# Nanobody mutations against a Verrucomicrobiota peroxiredoxin

How can a binder grip a surface where acidic side chains lie among hydrophobic ones? Covering nonpolar groups is generally favorable, but a carboxylate that loses its water needs another polar partner. That was the problem posed by this site on a thioredoxin-dependent peroxiredoxin from Verrucomicrobiota. All structures and binding effects described here were computed, not measured.

Target sequence: MPTKVKSLALLSVLVFGAMTSSKAVPNDPRNVNPVEVGSTLPVVNLTNESGKPVSLREALGGGKAVIIFYRGSWCPYCTKHLSAVGQHEDKILNQGYKIIALSPDKPAVIEDYAKEADLNYELYSDSEMAAATAFGLTFKLDEATLAKLDSYDIDIEAASGKKHHLLPVPAVFISDEEGRITFRYYNPDYKKRLSPEELLGAIE

Starting nanobody: QVQLVESGGGLVQPGRSLRLSCAASGYTVRVDMNAWYRQAPGKQRELVASIIIESLIKYADSVKGRFTISRDNGKNTVYLQMNSLKPEDTAVYYCNVGGGEYWGQGTQVTVSS

Co-folded model of the target and the binder:
């Protein structure tokens, strides 16, 4: 009778779970996970005020950039912040940086907003939330917050042209000429913003 | 201190027009939520029109096509042009700025034959 000798082979089995790893959009702005300093800028498209697609890299002009995410033209804290940055625009441009600002507002809204708020730097539409999501900033508004906005007669669906009820956490990113993120600021408290002095201190 | 001064109300016949003005001091109306509300006797105050910017204007269904909200940033003033006035437009009209934070004292509009 032949005796079989058992050989033990260690087999590493990679089990892919049936669960697709979805980055579910959080319902709480405190649970966003923004891209880190040292990361390369995401490859995404924006929409300009004429309604035409523009890549993020094209919007930045292939150089150093300040990239601002804001909630929309209906947000007075956003307007105050964008105007304060605009008052320091010459210093930022003289350091070799281009400024862009992104929100869920649809193209016609950003066109009017730039004019009425007297902003000279470029605004882009991210109404599909592609850029905010790629930067890890997107969250979904809860029913209590939607009711509060509605009580102020703020129509975020009219502003974005979308029914998704998504916003970015307000943020500022600085990128170098190679498209590497060198600085970030974000705050889940939408009333808090990076001051112009802090922004100027962060640019080279 | 914020002050809102409404003017332009009055008594008019049906089908006529009025233009309401709300001059603000101590508060900048540019790129902010500005609104007109109205309250008829025995009724709740209701939104008539609101503006943030030209492409973000909201009207009550009962006034669409007849009323126009606008803003003159140089004069820091919000307007309500009211055309084709009807008796049911009779109310006190209130200016509001700051997304509900500041209110005027109101101006009476009476539409009666």
């Amino acid at each position: 009778m032949p005796t079989k000798v058992k050989s033990l082979a260690l087999l590493s089995v990679l089990v892919f779970g049936a669960m697709t790893s979805s980055k579910a959009v959080p319902n709480d702005p405190r649970n966003v996970n923004p891209v880190e300093v040292g990361s390369t800028l995401p490859v995404v498209n924006l929409t300009n005020e004429s309604g035409k697609p523009v890549s993020l890299r094209e919007a930045l002009g292939g150089g150093k950039a300040v990239i601002i995410f804001y909630r929309g033209s209906w947000c007075p804290y956003c307007t105050k912040h964008l105007s304060a940055v605009g008052q320091h625009e010459d210093k930022i441009l003289n350091q070799g940086y281009k400024i862009i600002a992104l929100s869920p507002d649809k193209p016609a809204v950003i066109e009017d907003y730039a004019k009425e708020a007297d902003l000279n730097y470029e605004l882009y539409s991210d109404s599909e939330m592609a850029a905010a999501t790629a930067f890890g900033l997107t969250f979904k508004l809860d029913e209590a917050t939607l009711a509060k906005l509605d009580s102020y007669d703020i129509d975020i669906e009219a502003a974005s042209g979308k029914k998704h009820h998504l916003l970015p956490v307000p943020a500022v990113f600085i990128s170098d000429e190679e498209g590497r993120i060198t600085f970030r600021y974000y705050n889940p408290d939408y009333k808090k913003r990076l001051s112009p002095e802090e922004l100027l201190g962060a640019i080279e | 201190q914020v002050q809102l001064v409404e003017s332009g109300g009055g008594l008019v016949q049906p089908g006529r027009s009025l233009r309401l003005s709300c001059a603000a001091s101590g508060y900048t109306v540019r790129v902010d939520m500005n609104a007109w509300y109205r309250q008829a006797p025995g009724k709740q105050r209701e939104l008539v029109a609101s503006i943030i910017i030209e492409s973000l204007i909201k009207y009550a269904d009962s006034v669409k096509g007849r009323f126009t909200i606008s803003r003159d940033n140089g004069k820091n003033t919000v307007y309500l042009q009211m055309n084709s006035l009807k008796p049911e437009d009779t109310a006190v009209y209130y200016c509001n700025v700051g997304g509900g934070e500041y209110w005027g004292q109101g101006t009476q509009v009476t539409v009666s034959s």

Numbering is sequential along each chain, with no antibody scheme applied. Initially, the binder's CDR1 and CDR2 loops lay against the target helix bearing Asp112, Tyr113 and Glu116, while its framework reached target Asp153. Each candidate was compared with the parent, meaning the best design up to that point.

## Arginine 30 to proline, glycine 99 to serine

Binder Arg30, in CDR1, hydrogen-bonded to the backbone of target Glu116, and Gly99, in CDR3, grazed target Tyr152. Replacing both caused a large predicted loss, with no reliable binding mode. Proline cannot donate a hydrogen bond and may have distorted the loop, though the serine could also have contributed.

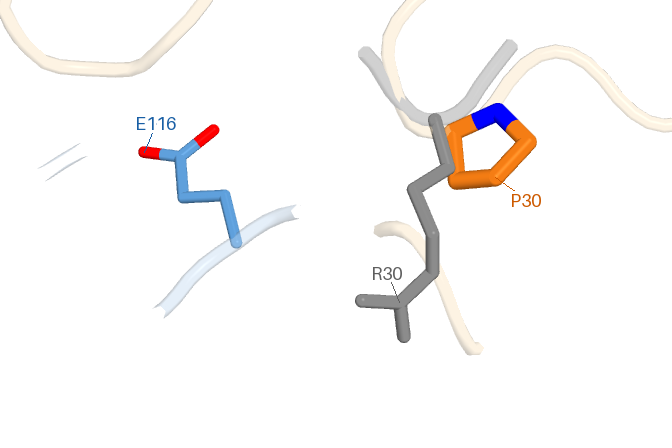
Arginine 30 to proline, overlaid on the parent's pose near target Glu116, with the old side chain gray, the new one orange and the target blue. Each close-up shows one of several predicted models, with close polar atoms joined by dashes; only those that persist from model to model count as bonds in the text.

## Isoleucine 53 to leucine, serine 55 to glycine

In CDR2, Ile53 rested against target Val109, Asp112, Tyr113 and Glu116, while Ser55 hydrogen-bonded to target Asp112 through both backbone and side chain. The candidate came out far behind in the prediction and could not be placed with confidence. Either the altered branching or the missing hydroxyl might have been responsible.

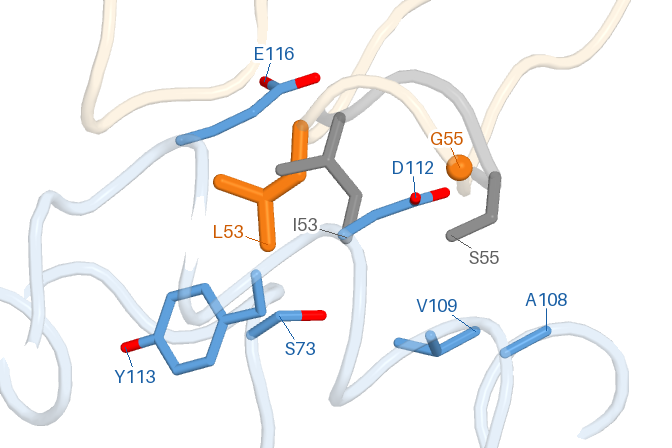
Isoleucine 53 to leucine and serine 55 to glycine, overlaid on the parent's pose beside target Val109, Asp112, Tyr113 and Glu116.

## Isoleucine 52 to phenylalanine, lysine 58 to arginine

Also in CDR2, Ile52 touched target Trp74, and Lys58 formed a salt bridge with target Asp153. These mutations were predicted to diminish binding sharply, leaving the complex uncertain. Both enlarged a side chain, so crowding was a plausible cause.

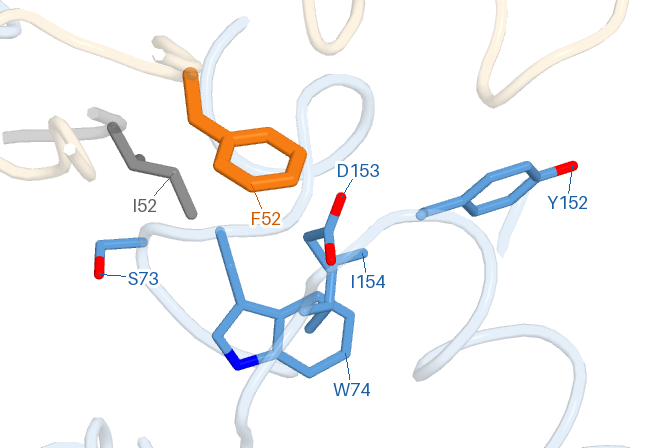
Isoleucine 52 to phenylalanine, with target Trp74, Tyr152 and Asp153.

## Aspartate 32 to glutamine

Asp32, in CDR1, only brushed target Pro76. The glutamine candidate was superior by the score and became the parent. Its contact with Pro76 remained marginal, and binder Lys58 lost its salt bridge to target Asp153, so the contacts did not explain the result. Removing a negative charge near an acidic surface may have helped.

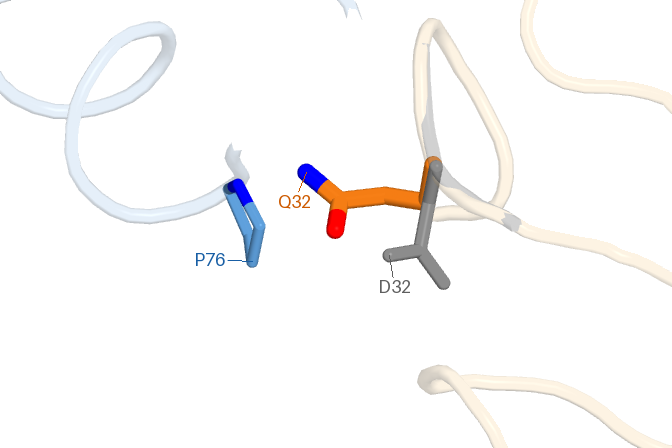
Aspartate 32 to glutamine beside target Pro76.

## Isoleucine 52 to valine, serine 55 to alanine, lysine 58 to aspartate

In this parent's CDR2, Ile52 met target Trp74, Ser55 bonded to target Asp112, and Lys58 lightly touched target Asp150 and Asp153. The candidate was expected to be a much weaker binder, and no dependable pose emerged. It had lost a hydroxyl and gained an acid near two target acids, either of which could have been costly.

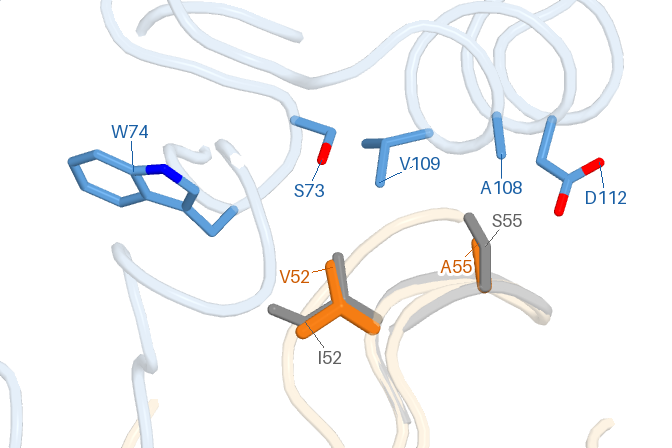
Serine 55 to alanine and isoleucine 52 to valine, with target Trp74, Val109 and Asp112.

## Serine 55 to glycine

Binder Ser55, which nestled against target Val109 and hydrogen-bonded to target Asp112, was now mutated alone. The result was a large predicted loss, with no convincing complex. Glycine probably cost the loop both its hydroxyl anchor and some rigidity. Loss of that hydroxyl could also account for the two earlier candidates lacking Ser55.

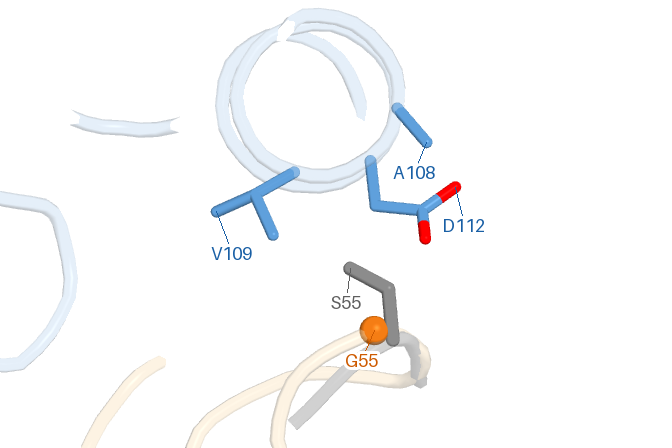
Serine 55 to glycine, with target Ala108, Val109 and Asp112.

## Methionine 33 to aspartate, isoleucine 53 to alanine, glycine 99 to arginine

Binder Met33, in CDR1, contacted target Asp153 and Ile154, Ile53 lay along the target helix, and Gly99 skimmed target Tyr152. This combination was inferior by the score, and the nanobody docked differently. Asp33 and Arg99 hydrogen-bonded to target Tyr185, Ala53 met target Phe183 and Tyr185, and Arg99 formed a salt bridge with target Glu198. Removing two hydrophobic contacts may have made the original site less attractive.

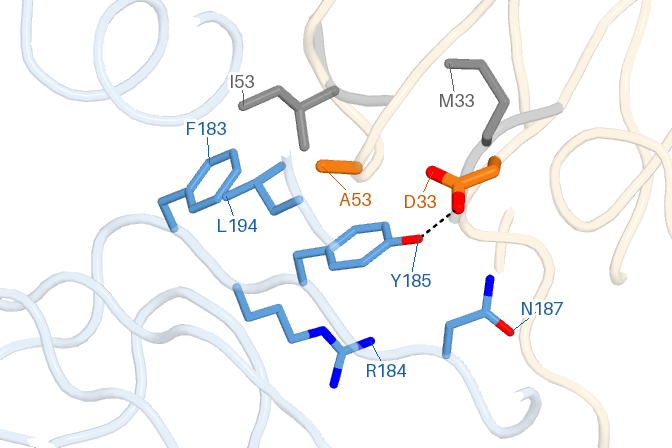
Isoleucine 53 to alanine and methionine 33 to aspartate near target Phe183 and Tyr185, with the old binder overlaid on the new pose.

## Arginine 30 to asparagine

Binder Arg30 still hydrogen-bonded to the backbone of target Glu116. Asparagine there was predicted to diminish binding. Yet it kept that bond, and binder Lys58 regained its salt bridge with target Asp153. The contacts offered no explanation, although arginine's reach and charge may have suited the acidic helix.

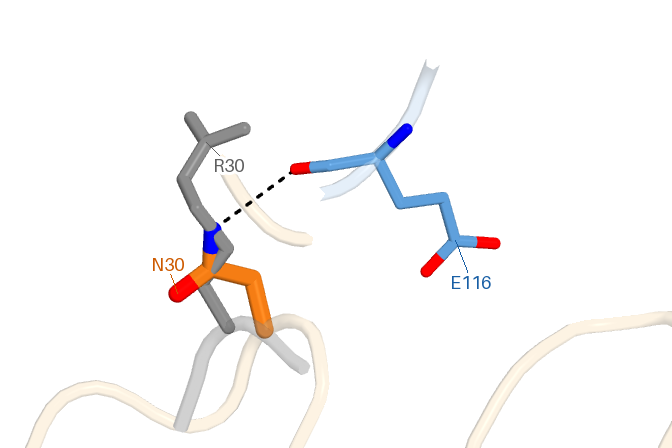
Arginine 30 to asparagine beside target Glu116.

## Isoleucine 53 to valine, glycine 99 to tyrosine

Binder Ile53 spanned target Val109, Asp112, Tyr113 and Glu116, whereas Gly99 hardly reached target Tyr152. The pair came out ahead in the prediction and was carried forward.

Tyr99 hydrogen-bonded to the backbone of target Trp74 and settled against target Pro76, Tyr152 and Ile154. Val53 kept the helix contacts except Val109, and binder Ser55 gained a hydrogen bond to the backbone of target Ala108. An aromatic ring covering a largely nonpolar patch was an appealing explanation, but neither mutation was tested alone.

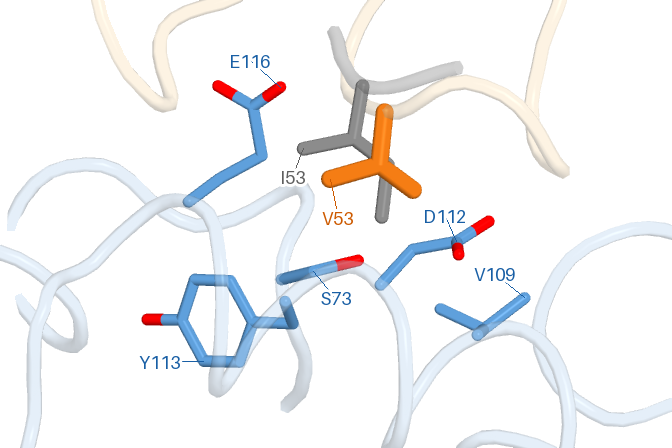
Isoleucine 53 to valine, with target Val109, Asp112, Tyr113 and Glu116.

## Methionine 33 to proline, glutamate 101 to glutamine

Binder Met33 now leaned on target Asp153, while Glu101, in CDR3, had no persistent partner. The prediction was essentially unchanged, so the parent stayed. Pro33 touched target Pro76 instead, Gln101 remained unengaged, and binder Tyr99 picked up contact with target Trp74. One modest contact seemed to have replaced another.

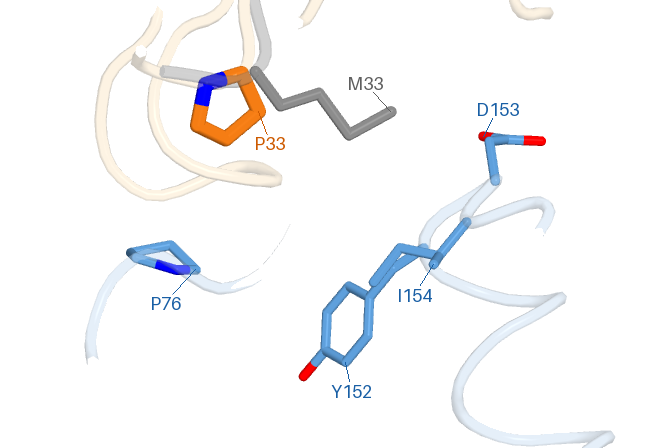
Methionine 33 to proline, with target Pro76, Asp153 and Ile154.

## Isoleucine 52 to leucine, tyrosine 99 to histidine

Binder Ile52 sat against target Ser73 and Trp74, and Tyr99 bonded to the Trp74 backbone. Mutating both gave a predicted loss. Leu52 kept its neighbors, and His99 still touched target Pro76, Tyr152 and Ile154, but the hydrogen bond disappeared. Binder Met33 and Val53 also lost contact with target Asp153 and Tyr113, respectively. Histidine may have been too short, though leucine's role remained unresolved.

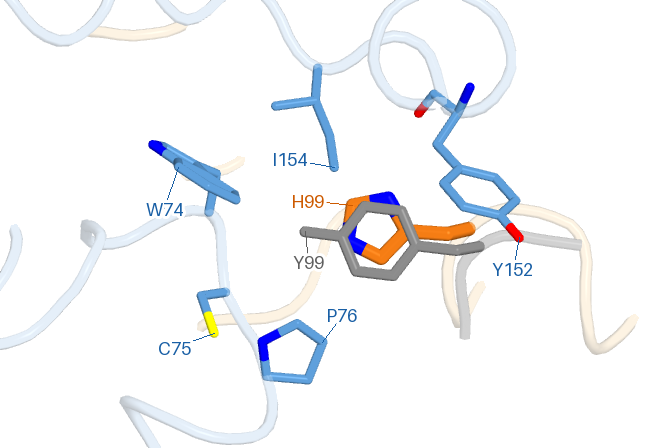
Tyrosine 99 to histidine, with target Trp74, Pro76, Tyr152 and Ile154.

## Isoleucine 52 to valine

This candidate shortened only binder Ile52, the neighbor of target Ser73 and Trp74. It finished level with the parent in the prediction and was not adopted. Valine made the same contacts, suggesting that the extra carbon mattered little.

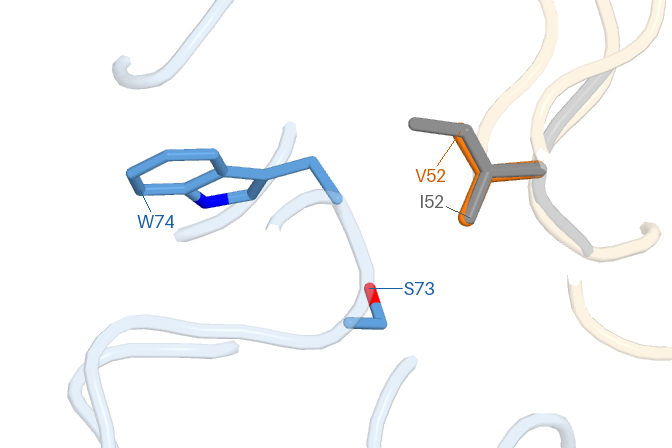
Isoleucine 52 to valine beside target Ser73 and Trp74.

## Arginine 30 to lysine, serine 55 to valine, leucine 56 to phenylalanine

Binder Arg30 engaged target Glu116, and Ser55 hydrogen-bonded to target Asp112 and the backbones of Ala108 and Val109. Leu56, also in CDR2, lay against target Val109, Ala158 and Ala159. The candidate was far inferior by the score, with no trustworthy pose. Losing the serine hydroxyl again was the likeliest cause, so little could be concluded about lysine or phenylalanine.

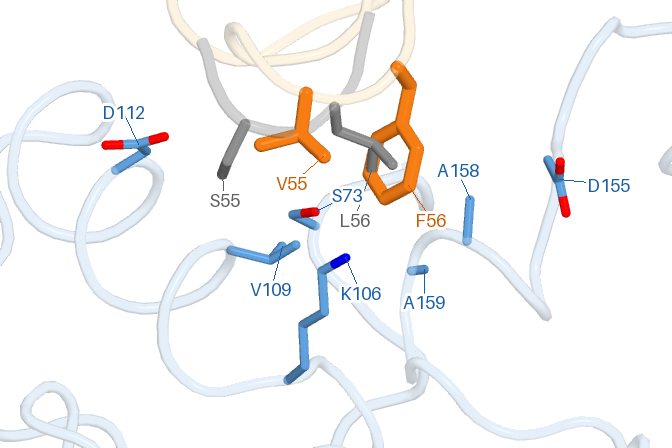
Serine 55 to valine and leucine 56 to phenylalanine, with target Val109, Asp112, Ala158 and Ala159.

## Valine 29 to leucine, glutamate 54 to lysine, glycine 98 to aspartate

Val29 in CDR1 and Gly98 in CDR3 made no lasting target contact, while Glu54 in CDR2 just reached target Asp112. This candidate was expected to be a stronger binder and became the parent.

Lys54 rested against Asp112 without forming a salt bridge, Asp98 grazed target Pro76, and Leu29 stayed clear. Binder Tyr99 gained packing with target Trp74, while Arg30, Val31 and Met33 each lost some. Reversing a charge beside the acidic helix plausibly helped, but its contribution was not isolated.

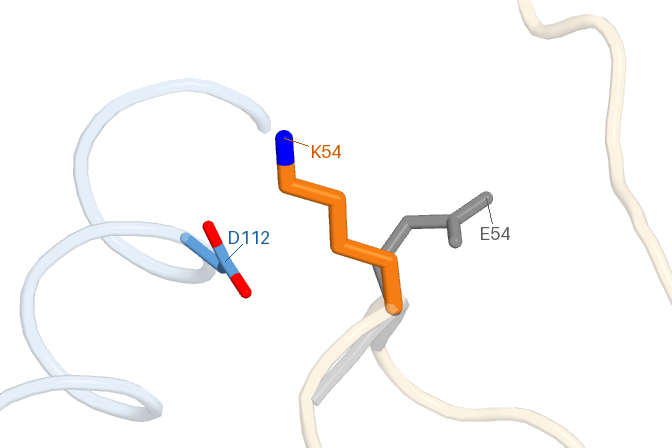
Glutamate 54 to lysine beside target Asp112.

## Glycine 100 to lysine

Gly100, in CDR3, had no regular contact with the target. Lysine made no appreciable difference to predicted binding and was not kept. It hydrogen-bonded to the backbone of target Ser151, while binder Ser55 lost its bond to the backbone of target Val109, so the changes may have offset each other.

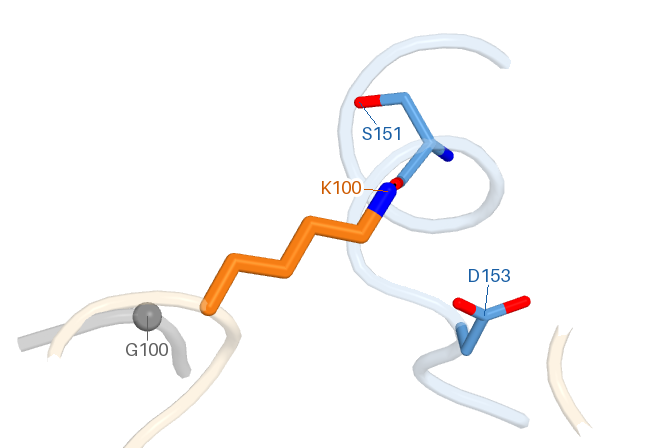
Glycine 100 to lysine, with target Ser151 and Asp153.

## Tyrosine 99 to arginine

Binder Tyr99 covered target Trp74, Pro76, Tyr152 and Ile154 and bonded to the Trp74 backbone. The arginine candidate came out behind in the prediction. Arg99 preserved the hydrogen bond but no longer packed against Trp74 or Pro76. Together with the histidine result, this suggested that the patch favored both a broad ring and a donor with enough reach.

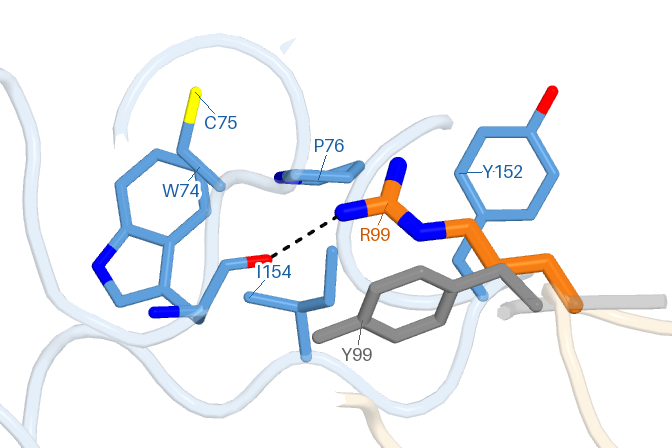
Tyrosine 99 to arginine, with target Trp74, Pro76, Tyr152 and Ile154.

## The resulting nanobody

The best design carried Leu29, Gln32, Val53, Lys54, Asp98 and Tyr99. It was far superior to the start by the score, and its interface was predicted with confidence.

Final sequence: QVQLVESGGGLVQPGRSLRLSCAASGYTLRVQMNAWYRQAPGKQRELVASIIVKSLIKYADSVKGRFTISRDNGKNTVYLQMNSLKPEDTAVYYCNVDYGEYWGQGTQVTVSS

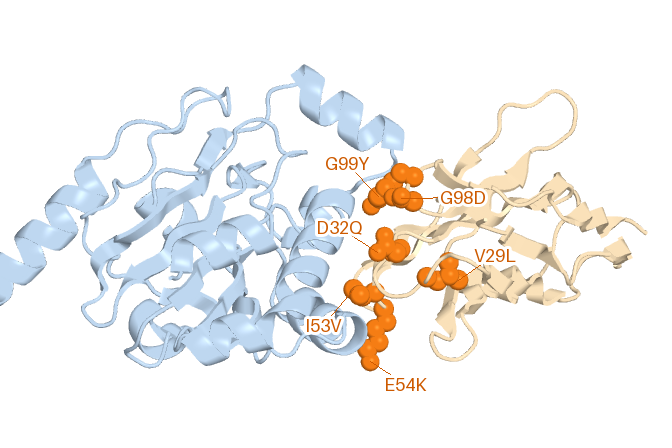
The final complex, with the target pale blue, the binder pale orange and the mutated side chains as orange spheres.

## What this target wants from a binder

The predictions most clearly favored serine at binder position 55, a small hydrogen-bonding residue against target Ala108, Val109 and Asp112. They also favored tyrosine at 99, covering target Trp74, Pro76, Tyr152 and Ile154. Aliphatic binder residues supplied further packing: Val31 and Val53 on the helix, isoleucine or valine at 52 against Trp74, and Leu56 against Val109, Ala158 and Ala159.

In the final model, the target's acids had polar partners. Asp153 paired with binder Tyr37 and Lys58, and Glu116 with framework Arg71 and Asn73, although only Lys58 among these was varied. The predictions preferred glutamine to aspartate at binder position 32 and arginine to asparagine at 30, with more tentative support for lysine at 54.

They argued against replacing Ser55 or swapping Tyr99 for arginine. On evidence from combined mutations only, they also discouraged histidine at 99, proline at 30, a bulky ring at 52 and acids at 33 or 58, near target Asp153.